# Designing a nanobody against a DUF600 family protein

The surface this nanobody covers is made mostly of a helix near the target's N-terminus and a neighboring beta strand, with a mix of charged, polar and hydrophobic side chains. The target is a DUF600 family protein from an unclassified Agarivorans.

Target sequence: MDQNSVELLQKIFEIIDSDLSSKGFDYLRFEYSCLRWDGLGMKECSLTFHDDEGLHEDCSIEDHKIHFLFDDLHREMKDRGEDWKSCFIIFEQGKVKTRFGYEENPPPW

Starting nanobody (VHH), 121 residues: QVQLVESGGGLVQAGGSLRLSCAASGFTFNLYTMRWYRQAPGKEREWVAAISYLDDDTYYADSVKGRFTISRDNAKNTVYLQMNSLKPEDTAVYYCNVLRFTFDGPVGSYWGQGTQVTVSA

Co-folded model of the target and the binder:
């Protein structure tokens, strides 16, 4: 993965971490998803995380700049031939993983 | 390697102010979010504030919003925490922290040795 995309992922991770931390969550694991429907002009992002109180699903990030960062990430990668339709950022056990899907997503409804 | 050195702690009366500094070295400072944590005796370390390398993006724990201001000077590789309207509840060792992100790999967390802040009633 190119250096510009790595820096964008770093920015995205830091926004997620800061949002959860500002709300007082000491998370053990999170998964952030960004699903794109470019033919519909739609994007759907959601956060799921786990802490000592349990699982928290369908959470949102207050800092909406994260959406623009994902758009920048998609543009950077698409310019290099990687036109992903889904992106997952997973933090678990002190590790971060990213996963990209290239198949069209099911309709959001 | 990564080094973080906090300074500026001390004893202050409630309602007073202190400015903490954290000098950083061993990494490309302006590409990383810098964070402040604190730990009171017998308690778990808690997050206080963060400043993103996206310039002017700052985040705060609810308990310090409006009283504390995080800032950075990329030319000096230094992050600051301006603490105003201090309360006895702010008494803690304050730590500066950076997360080192590696794509599809481990996230390293690096801490300074801390600086003591004591707020008397």
């Amino acid at each position: 993965m190119d250096q510009n995309s790595v820096e964008l992922l770093q920015k995205i991770f830091e926004i997620i971490d800061s949002d959860l931390s500002s709300k007082g969550f000491d998370y053990l694991r999170f998964e952030y998803s960004c699903l794109r429907w470019d033919g519909l002009g739609m994007k759907e992002c959601s956060l799921t995380f786990h802490d000592d109180e349990g699982l928290h699903e369908d959470c949102s990030i207050e800092d909406h700049k994260i959406h623009f960062l994902f758009d920048d990430l998609h543009r950077e990668m698409k310019d290099r031939g990687e036109d992903w339709k889904s992106c997952f950022i997973i933090f678990e056990q002190g590790k971060v993983k990213t996963r990209f899907g290239y198949e069209e997503n099911p309709p959001p409804w | 390697q990564v080094q973080l050195v906090e300074s500026g702690g001390g004893l202050v009366q409630a309602g007073g102010s202190l400015r903490l500094s954290c000098a950083a070295s061993g990494f490309t400072f302006n590409l990383y979010t810098m964070r402040w944590y604190r730990q009171a005796p017998g308690k778990e370390r808690e997050w206080v504030a963060a400043i993103s390398y996206l310039d002017d993006d700052t985040y705060y724990a609810d308990s310090v919003k409006g009283r504390f201001t995080i800032s950075r000077d990329n030319a000096k590789n230094t992050v600051y925490l301006q603490m105003n309207s201090l309360k006895p509840e702010d008494t803690a060792v304050y730590y500066c922290n950076v997360l080192r992100f590696t794509f599809d790999g481990p996230v390293g967390s690096y801490w300074g040795q801390g600086t003591q802040v004591t707020v008397s009633a």

Every structure and outcome here is a computer prediction, with nothing measured at the bench. Residues are numbered sequentially along each chain, without an antibody numbering scheme.

Each mutant is built on the best design so far, the baseline, and compared with it. Mutations are always in the binder, whose binding loops are CDR1, CDR2 and CDR3. The first baseline is the starting nanobody, which cannot be placed on the target with any confidence.

1. When it comes to p.Gly105Glu in CDR3, predicted binding gets worse. A flexible glycine gives way to a negatively charged side chain, but neither version has a reliable position on the target, so there are no contacts to explain the drop.

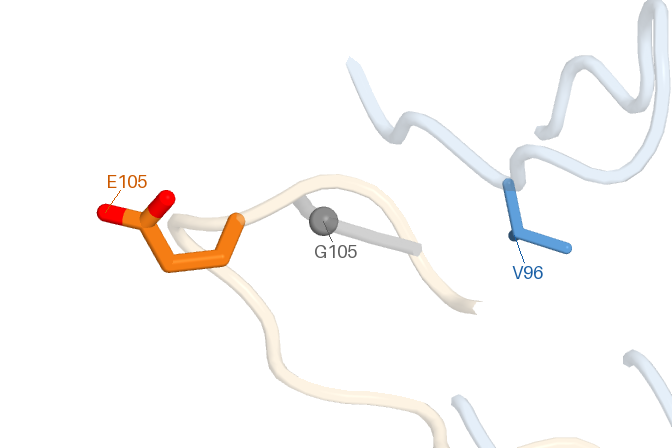
The p.Gly105Glu site near target Val96, with the old residue in gray, the new one in orange and the target's residues in blue. Here and below, any dashes link polar atoms that lie close in one sampled model; the discussion ignores those that don't recur across predictions.

2. The thing to know about p.Tyr32Ser, p.Phe103Tyr and p.Pro106His is that together they weaken the predicted interaction. CDR1 loses an aromatic ring, while CDR3 gains a hydroxyl and gives up a rigid proline. The binder's placement remains uncertain, and the cost cannot be assigned to any one mutation.

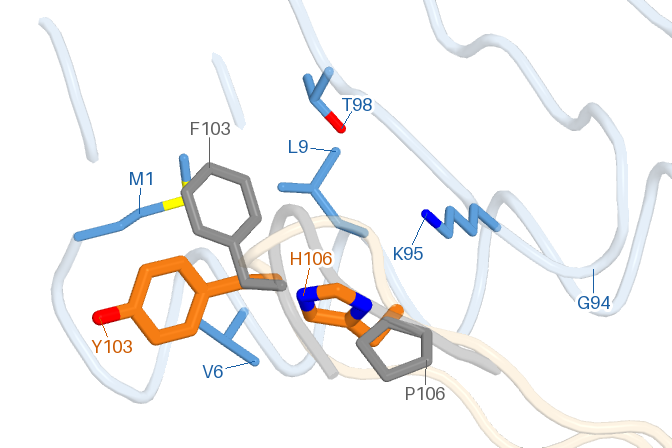
The p.Phe103Tyr and p.Pro106His sites with target Met1, Val6, Leu9, Gly94, Lys95 and Thr98.

3. I'd call the combination of p.Tyr32Arg, p.Tyr53Phe and p.Val107Asn a loser for predicted binding. It puts a positive charge in CDR1, removes a hydroxyl from CDR2 and makes a hydrophobic CDR3 position polar. Again there is no trustworthy interface to tell us which change matters.

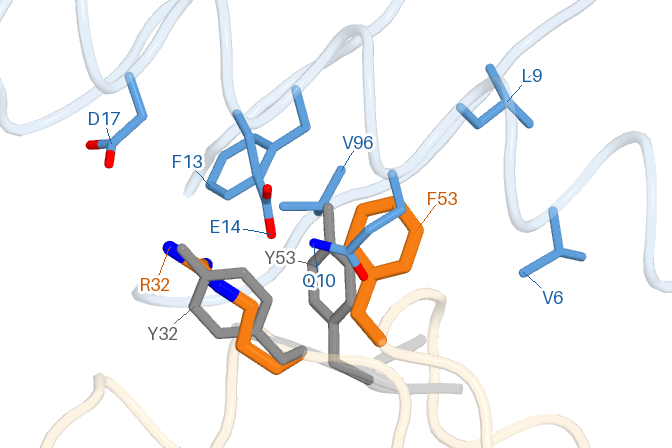
The p.Tyr53Phe and p.Tyr32Arg sites, with the old binder laid onto the new pose, near target Gln10, Phe13, Glu14 and Asp17.

4. The binding verdict on p.Asp57Gly in CDR2: predicted to worsen. Glycine removes a negative charge and loosens the backbone. Either could matter, but without a settled pose the cause is unknown, and the starting nanobody remains the baseline.

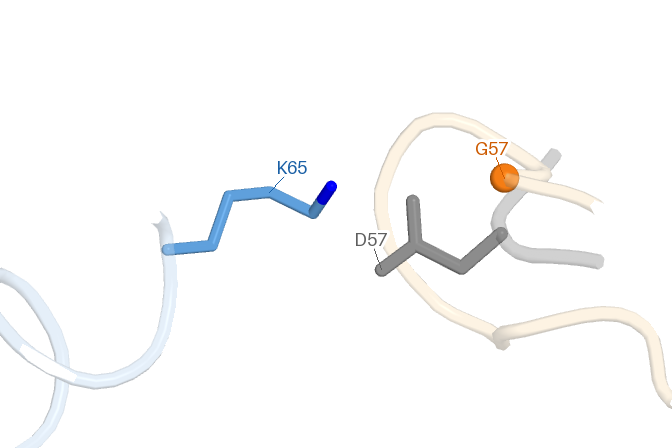
The p.Asp57Gly site with target Lys65.

5. The entry for p.Asp104Tyr reads as a predicted regression from the baseline. This CDR3 mutation trades a short acidic side chain for a large aromatic one. The complex is too uncertain, before and after, to offer a structural explanation.

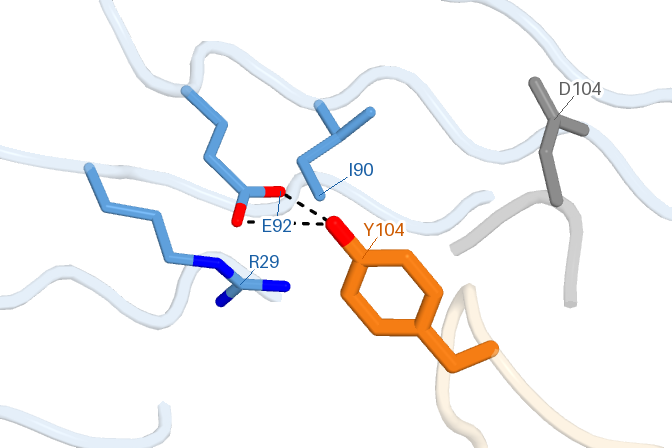
The p.Asp104Tyr site, with the old binder laid onto the new pose, near target Arg29, Ile90 and Glu92.

6. For binding to the target, p.Thr33Tyr is predicted to be hugely beneficial. The nanobody now takes up a well-defined position. Its new Tyr33, in CDR1, rests against Glu14 and Asp17 of the target helix and forms hydrogen bonds with Asp17 and the backbone of Glu14. Threonine also has a hydroxyl, but tyrosine carries one much farther out, on a broad ring. That combination of reach and packing surface probably lets it anchor the loop to the helix. This mutant becomes the baseline.

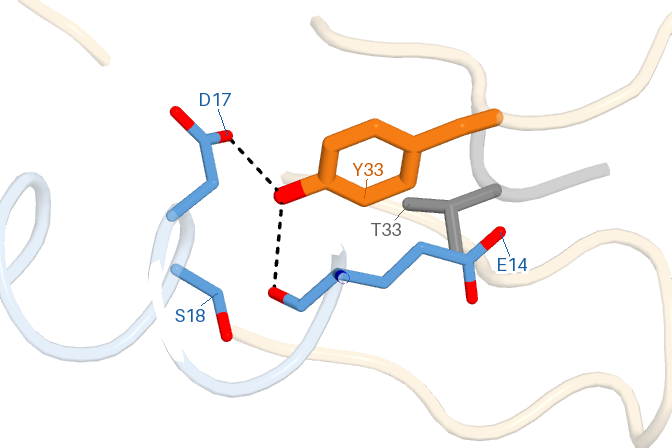
The p.Thr33Tyr site with target Glu14, Asp17 and Ser18.

7. Now, when it comes to p.Tyr32Arg, modelled binding gets far worse. In the baseline, Tyr32 of CDR1 leans on the target's Gln10, and with arginine there the binder no longer has a reliable pose. A flexible, charged chain may be a poor substitute for the flat ring, either against the helix or in supporting the binder's own Tyr33 next door.

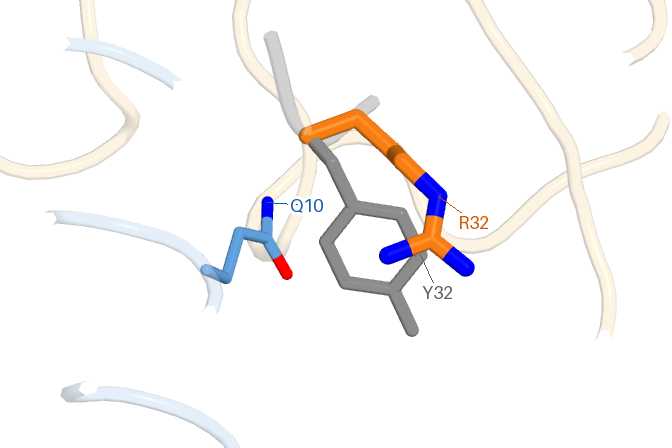
The p.Tyr32Arg mutant laid onto the earlier design's pose, beside target Gln10.

8. The thing to know about p.Tyr59Pro, p.Asp104Glu and p.Gly105Ser is that together they greatly weaken the predicted interaction. Beforehand, Tyr59 in CDR2 hydrogen bonds to target Lys11 and touches target Ser18. In CDR3, Asp104 hydrogen bonds to the backbone of target Thr98, and Gly105 pairs backbone to backbone with target Val96. The mutant has no dependable placement. Proline removes tyrosine's ring and hydroxyl, and the larger CDR3 side chains might disturb the pairing with the strand, but these effects cannot be separated.

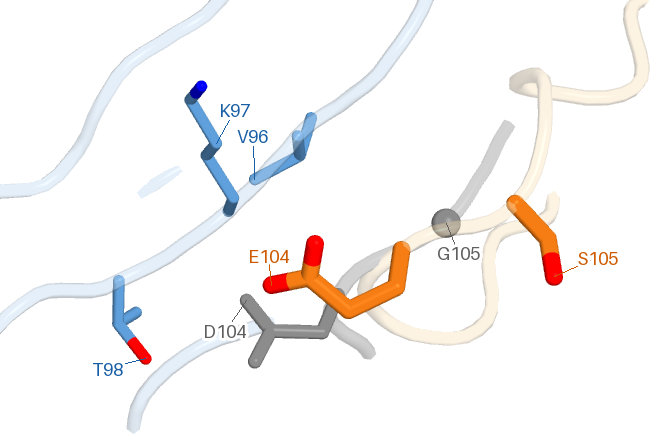
The p.Asp104Glu and p.Gly105Ser sites with target Val96, Lys97 and Thr98.

9. I'd call p.Tyr33Leu with p.Thr102Pro and p.Gly105Glu a loser for computed binding. The binder's Leu33 still lies against target Glu14, but it lacks tyrosine's hydrogen bonds and its contact with target Asp17. In CDR3, Pro102 loses threonine's faint touch on target Val96, and Glu105 only grazes target Lys95 and Val96, where glycine makes a backbone hydrogen bond. Binder Asp104 also lets go of the target's Thr98 backbone, and framework Trp47 leaves target Ser18. Contacts suffer at both helix and strand, so no single mutation can take the blame.

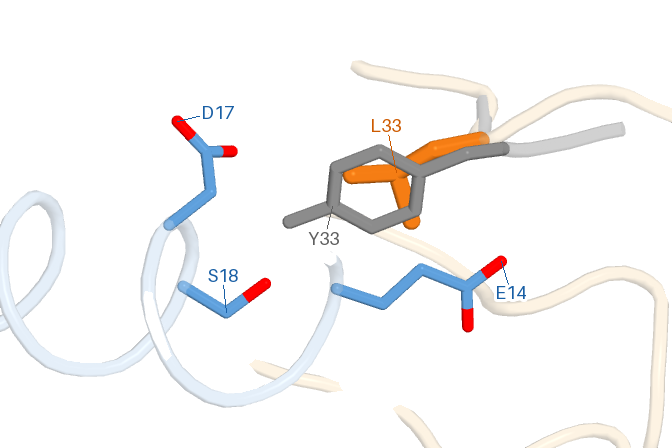
The p.Tyr33Leu site with target Glu14, Asp17 and Ser18.

10. The binding verdict on p.Leu54Asp, p.Asp57Tyr and p.Tyr59Trp, all in CDR2: predicted to worsen sharply. In the baseline, Leu54 sits against target Glu7, Asp57 forms salt bridges with target Lys11 and Lys65, and Tyr59 hydrogen bonds to that same Lys11. With the mutations, the pose becomes uncertain. Possible causes include placing an acid beside the target's Glu7 and taking away the partners of its Lys11, though neither is tested alone here.

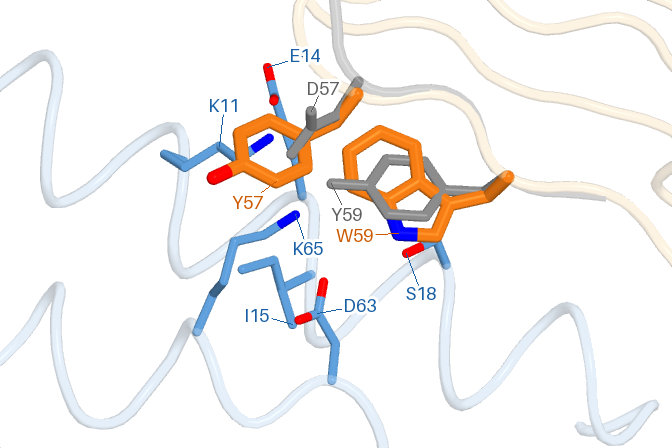
The p.Tyr59Trp and p.Asp57Tyr sites, with the mutant laid onto the earlier design's pose, near target Lys11, Ser18, Asp63 and Lys65.

11. The entry for p.Phe101Tyr reads as a large predicted regression from the baseline. Phe101 in CDR3 nestles between the helix and strand, against target Gln10, Phe13 and Val96. Adding a hydroxyl is enough to leave this binder without a convincing placement. The polar group may be hard to accommodate as this particular baseline sits on the target, but there are no reliable new contacts to confirm that.

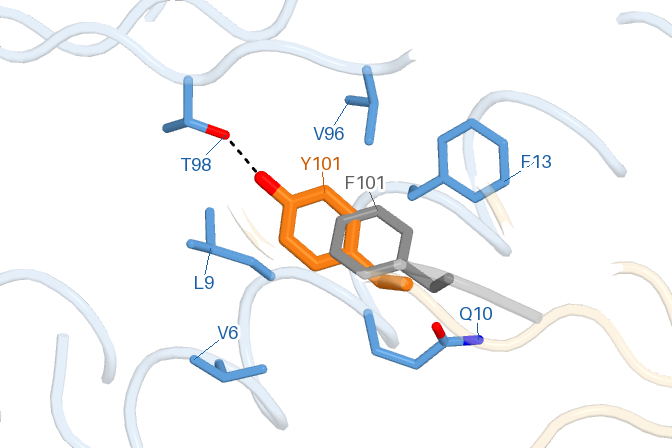
The p.Phe101Tyr site with target Leu9, Gln10, Phe13 and Val96.

12. For binding to the target, p.Phe103Leu is expected to be beneficial. Phenylalanine at this CDR3 position contacts target Met1, Leu9 and Thr98, and leucine keeps those while adding Val6. Elsewhere, binder Val107 comes to rest on target Phe13, and binder Tyr33 gains a hydrogen bond to target Ser18. The smaller, branched side chain seems to fit this largely hydrophobic patch better, perhaps letting the rest of the binder settle closer. Leu103 joins Tyr33 in the baseline.

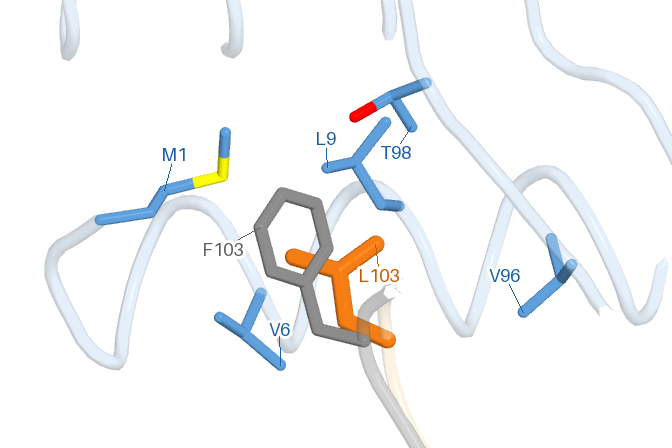
The p.Phe103Leu site with target Met1, Val6, Leu9, Val96 and Thr98.

13. Now, when it comes to p.Leu31Asp, p.Ser52Thr and p.Tyr53Ser, predicted binding gets better. Position 31 in CDR1 has no lasting target contact in either form. In CDR2, Thr52 packs against target Glu14, giving up serine's hydrogen bonds to Lys11 and Glu14. Ser53 exchanges tyrosine's packing against target Glu7 and Gln10 for hydrogen bonds to Gln10 and Glu14, and keeps its backbone bond to Glu14. Around them, binder Leu54 reaches target Lys11, binder Tyr59 hydrogen bonds to target Asp63, and binder Tyr33 bonds to the target's Ser18 backbone. Binder Trp47 loses target Ser18, and binder Asp57 loses its salt bridge to target Lys11. A small polar residue plausibly suits this polar face of the helix, but the credit belongs to the set, and all three mutations are carried forward.

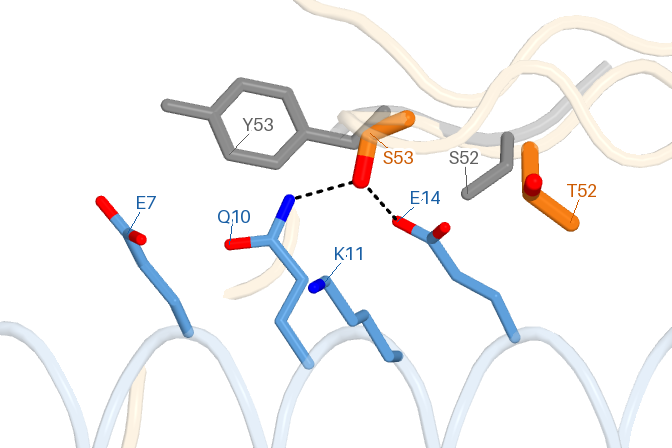
The p.Tyr53Ser and p.Ser52Thr sites with target Glu7, Gln10, Lys11 and Glu14.

14. The thing to know about p.Leu99Ile is that it leaves the predicted interaction about where it is. Leu99 in CDR3 only brushes target Phe13 and Asp17, and isoleucine brushes just Phe13. The backbone hydrogen bond between binder Gly105 and target Val96 drops out without an evident cost. A similar side chain seems tolerable at so marginal a contact, and the baseline keeps leucine.

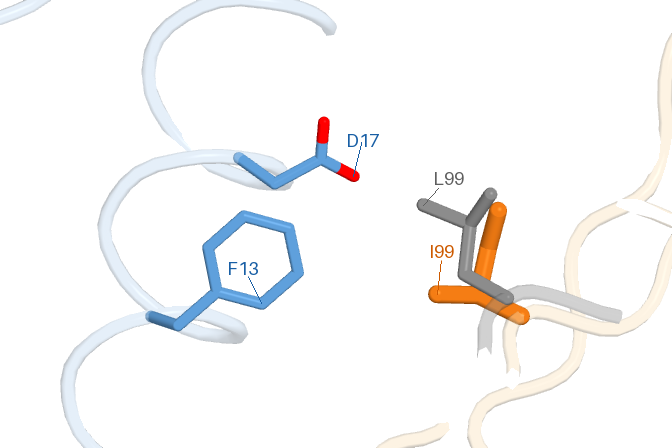
The p.Leu99Ile site with target Phe13 and Asp17.

15. I'd call p.Thr102Pro a loser for modelled binding. Either residue merely skims target Val96, and the losses appear elsewhere. Binder Phe101 comes away from target Leu9, binder Asp104 loses its backbone pairing with target Val96, and binder Ser53 loses its hydrogen bond to target Gln10. Proline restricts the backbone and has no amide hydrogen, so it probably bends CDR3 away from the shape its neighbors need.

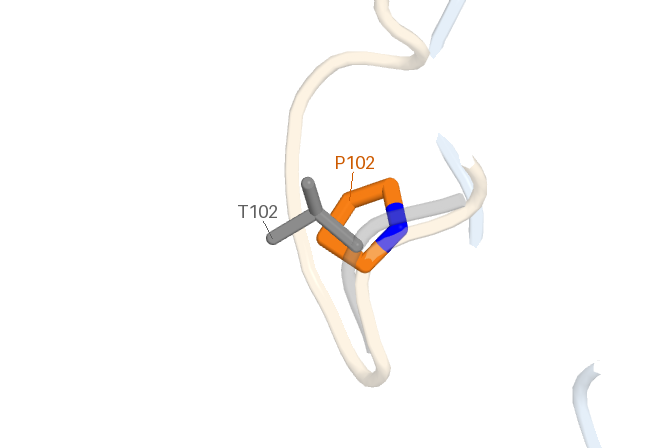
The p.Thr102Pro site, with no target residue close enough to be drawn.

16. The binding verdict on p.Tyr33Gly, p.Ser53Arg and p.Tyr59His: predicted to be far worse. All three replace hydrogen bonding residues of the baseline. Tyr33 engages target Asp17 and Ser18, Ser53 engages target Gln10 and Glu14, and Tyr59 engages target Asp63. The mutant cannot be positioned reliably. Losing the Tyr33 ring is a natural suspect given mutant 6, although a bulky arginine or a shorter histidine could also contribute.

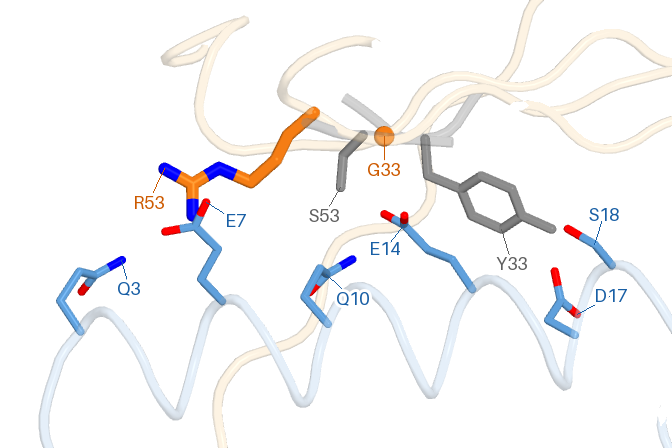
The p.Tyr33Gly and p.Ser53Arg sites with target Glu7, Gln10, Glu14, Asp17 and Ser18.

17. The entry for p.Asp57Tyr reads as essentially no predicted change from the baseline. Asp57 in CDR2 makes a salt bridge with target Lys65, but also sits near the like charge of target Asp63. Tyrosine removes both the attraction and the repulsion and lies against Lys65 instead, which may amount to an even trade. The baseline keeps aspartate.

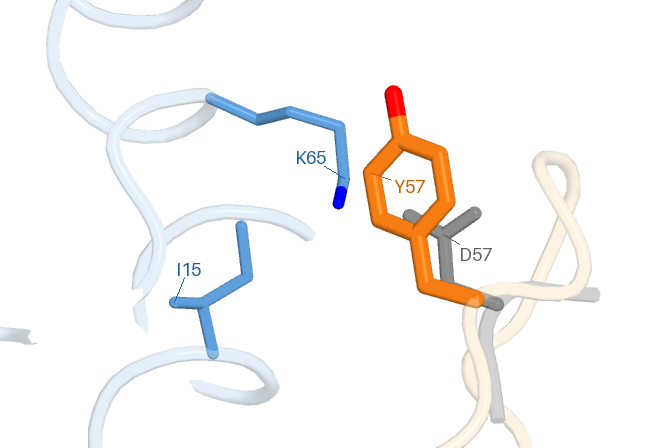
The p.Asp57Tyr site with target Ile15 and Lys65.

18. For binding to the target, p.Phe101Tyr on the current baseline is predicted to be of little consequence. The ring keeps target Gln10 and Phe13, leaves Leu9 and Val96, and meets Glu14, with new hydrogen bonds to Glu14 and the Gln10 backbone. Binder Trp47 and Leu103 pick up target Ser18 and Gln10 respectively, while binder Ser53 loses its bond to target Gln10 and binder Val107 leaves target Phe13. The same mutation is very costly in mutant 11. The intervening changes at binder positions 31, 52, 53 and 103 may allow the hydroxyl to find polar partners. With no clear gain, Phe101 stays.

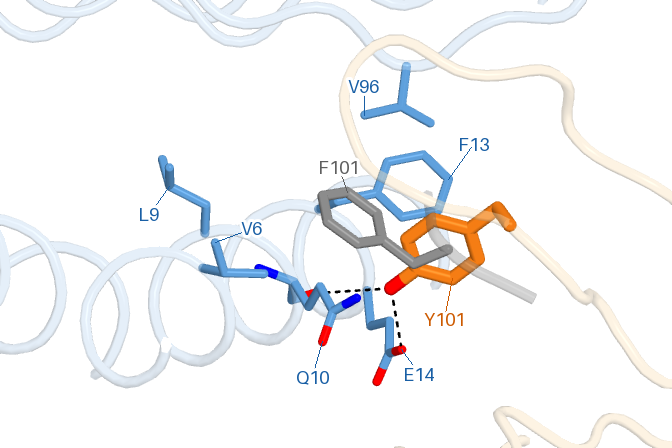
The p.Phe101Tyr site with target Leu9, Gln10, Phe13, Glu14 and Val96.

19. Now, when it comes to p.Pro106Gly, computed binding gets far worse. Both residues make only glancing contact with target Gly94 and Lys95, so direct contacts do not explain a drop this large. Elsewhere, binder Val107 loses target Phe91 and binder Leu54 loses target Glu7. Proline likely holds this part of CDR3 in shape beside the strand, a job that flexible glycine would do poorly.

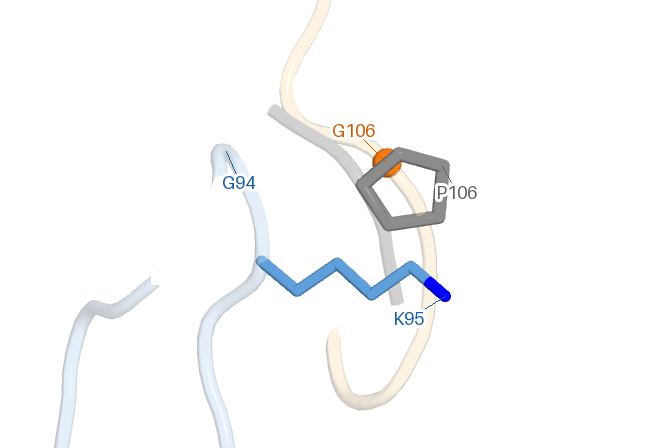
The p.Pro106Gly site with target Gly94 and Lys95.

The best design overall is mutant 13, which carries p.Leu31Asp, p.Thr33Tyr, p.Ser52Thr, p.Tyr53Ser and p.Phe103Leu. It has a confidently modelled interface and is predicted to bind far better than the starting nanobody.

Final sequence: QVQLVESGGGLVQAGGSLRLSCAASGFTFNDYYMRWYRQAPGKEREWVAAITSLDDDTYYADSVKGRFTISRDNAKNTVYLQMNSLKPEDTAVYYCNVLRFTLDGPVGSYWGQGTQVTVSA

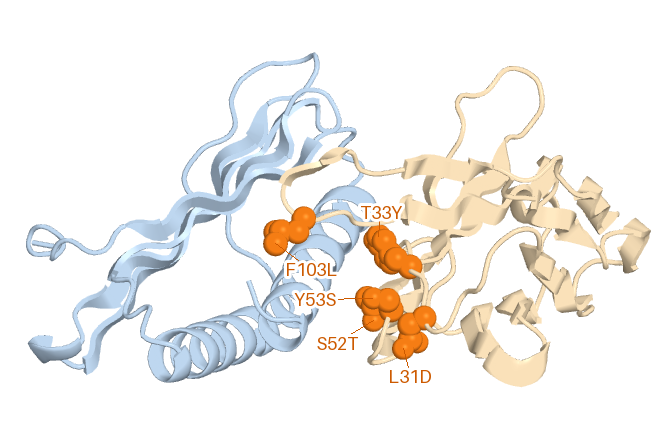
The whole final complex, with the target in pale blue, the binder in pale orange and the side chains that differ from the start as orange spheres.

So what does this target want from a binder? Along the polar face of the helix, the predictions favor side chains that combine close packing with hydrogen bonds. Binder Tyr33 is the clearest case, reaching target Glu14, Asp17 and Ser18. Nearby, binder Arg35 forms a salt bridge with target Asp17, and framework Trp47 covers target Ser21 and Ser22. In CDR2, the small hydroxyl residues Thr52 and Ser53 are favored around target Gln10 and Glu14, though they are only tested together with binder Asp31. Binder Leu54 and Tyr59 extend that surface, and position 57 accepts either aspartate or tyrosine beside target Lys65.

Between helix and strand, the predictions favor hydrophobic CDR3 side chains: Phe101 against target Leu9, Phe13 and Val96, leucine over phenylalanine at 103 against target Met1, Val6 and Leu9, and Val107 against target Phe13 and Phe91. The backbones of binder Asp104, Gly105 and Val107 pair with target Val96 and Gly94, which may be why loop shape appears so important.

The predictions argue against adding proline at binder position 102, replacing Pro106 with glycine, putting arginine at 32 or, judging from combined mutants, shrinking Tyr33. Tyrosine at 101 is neutral at best and depends on the rest of the binder, so the predictions favor keeping phenylalanine there.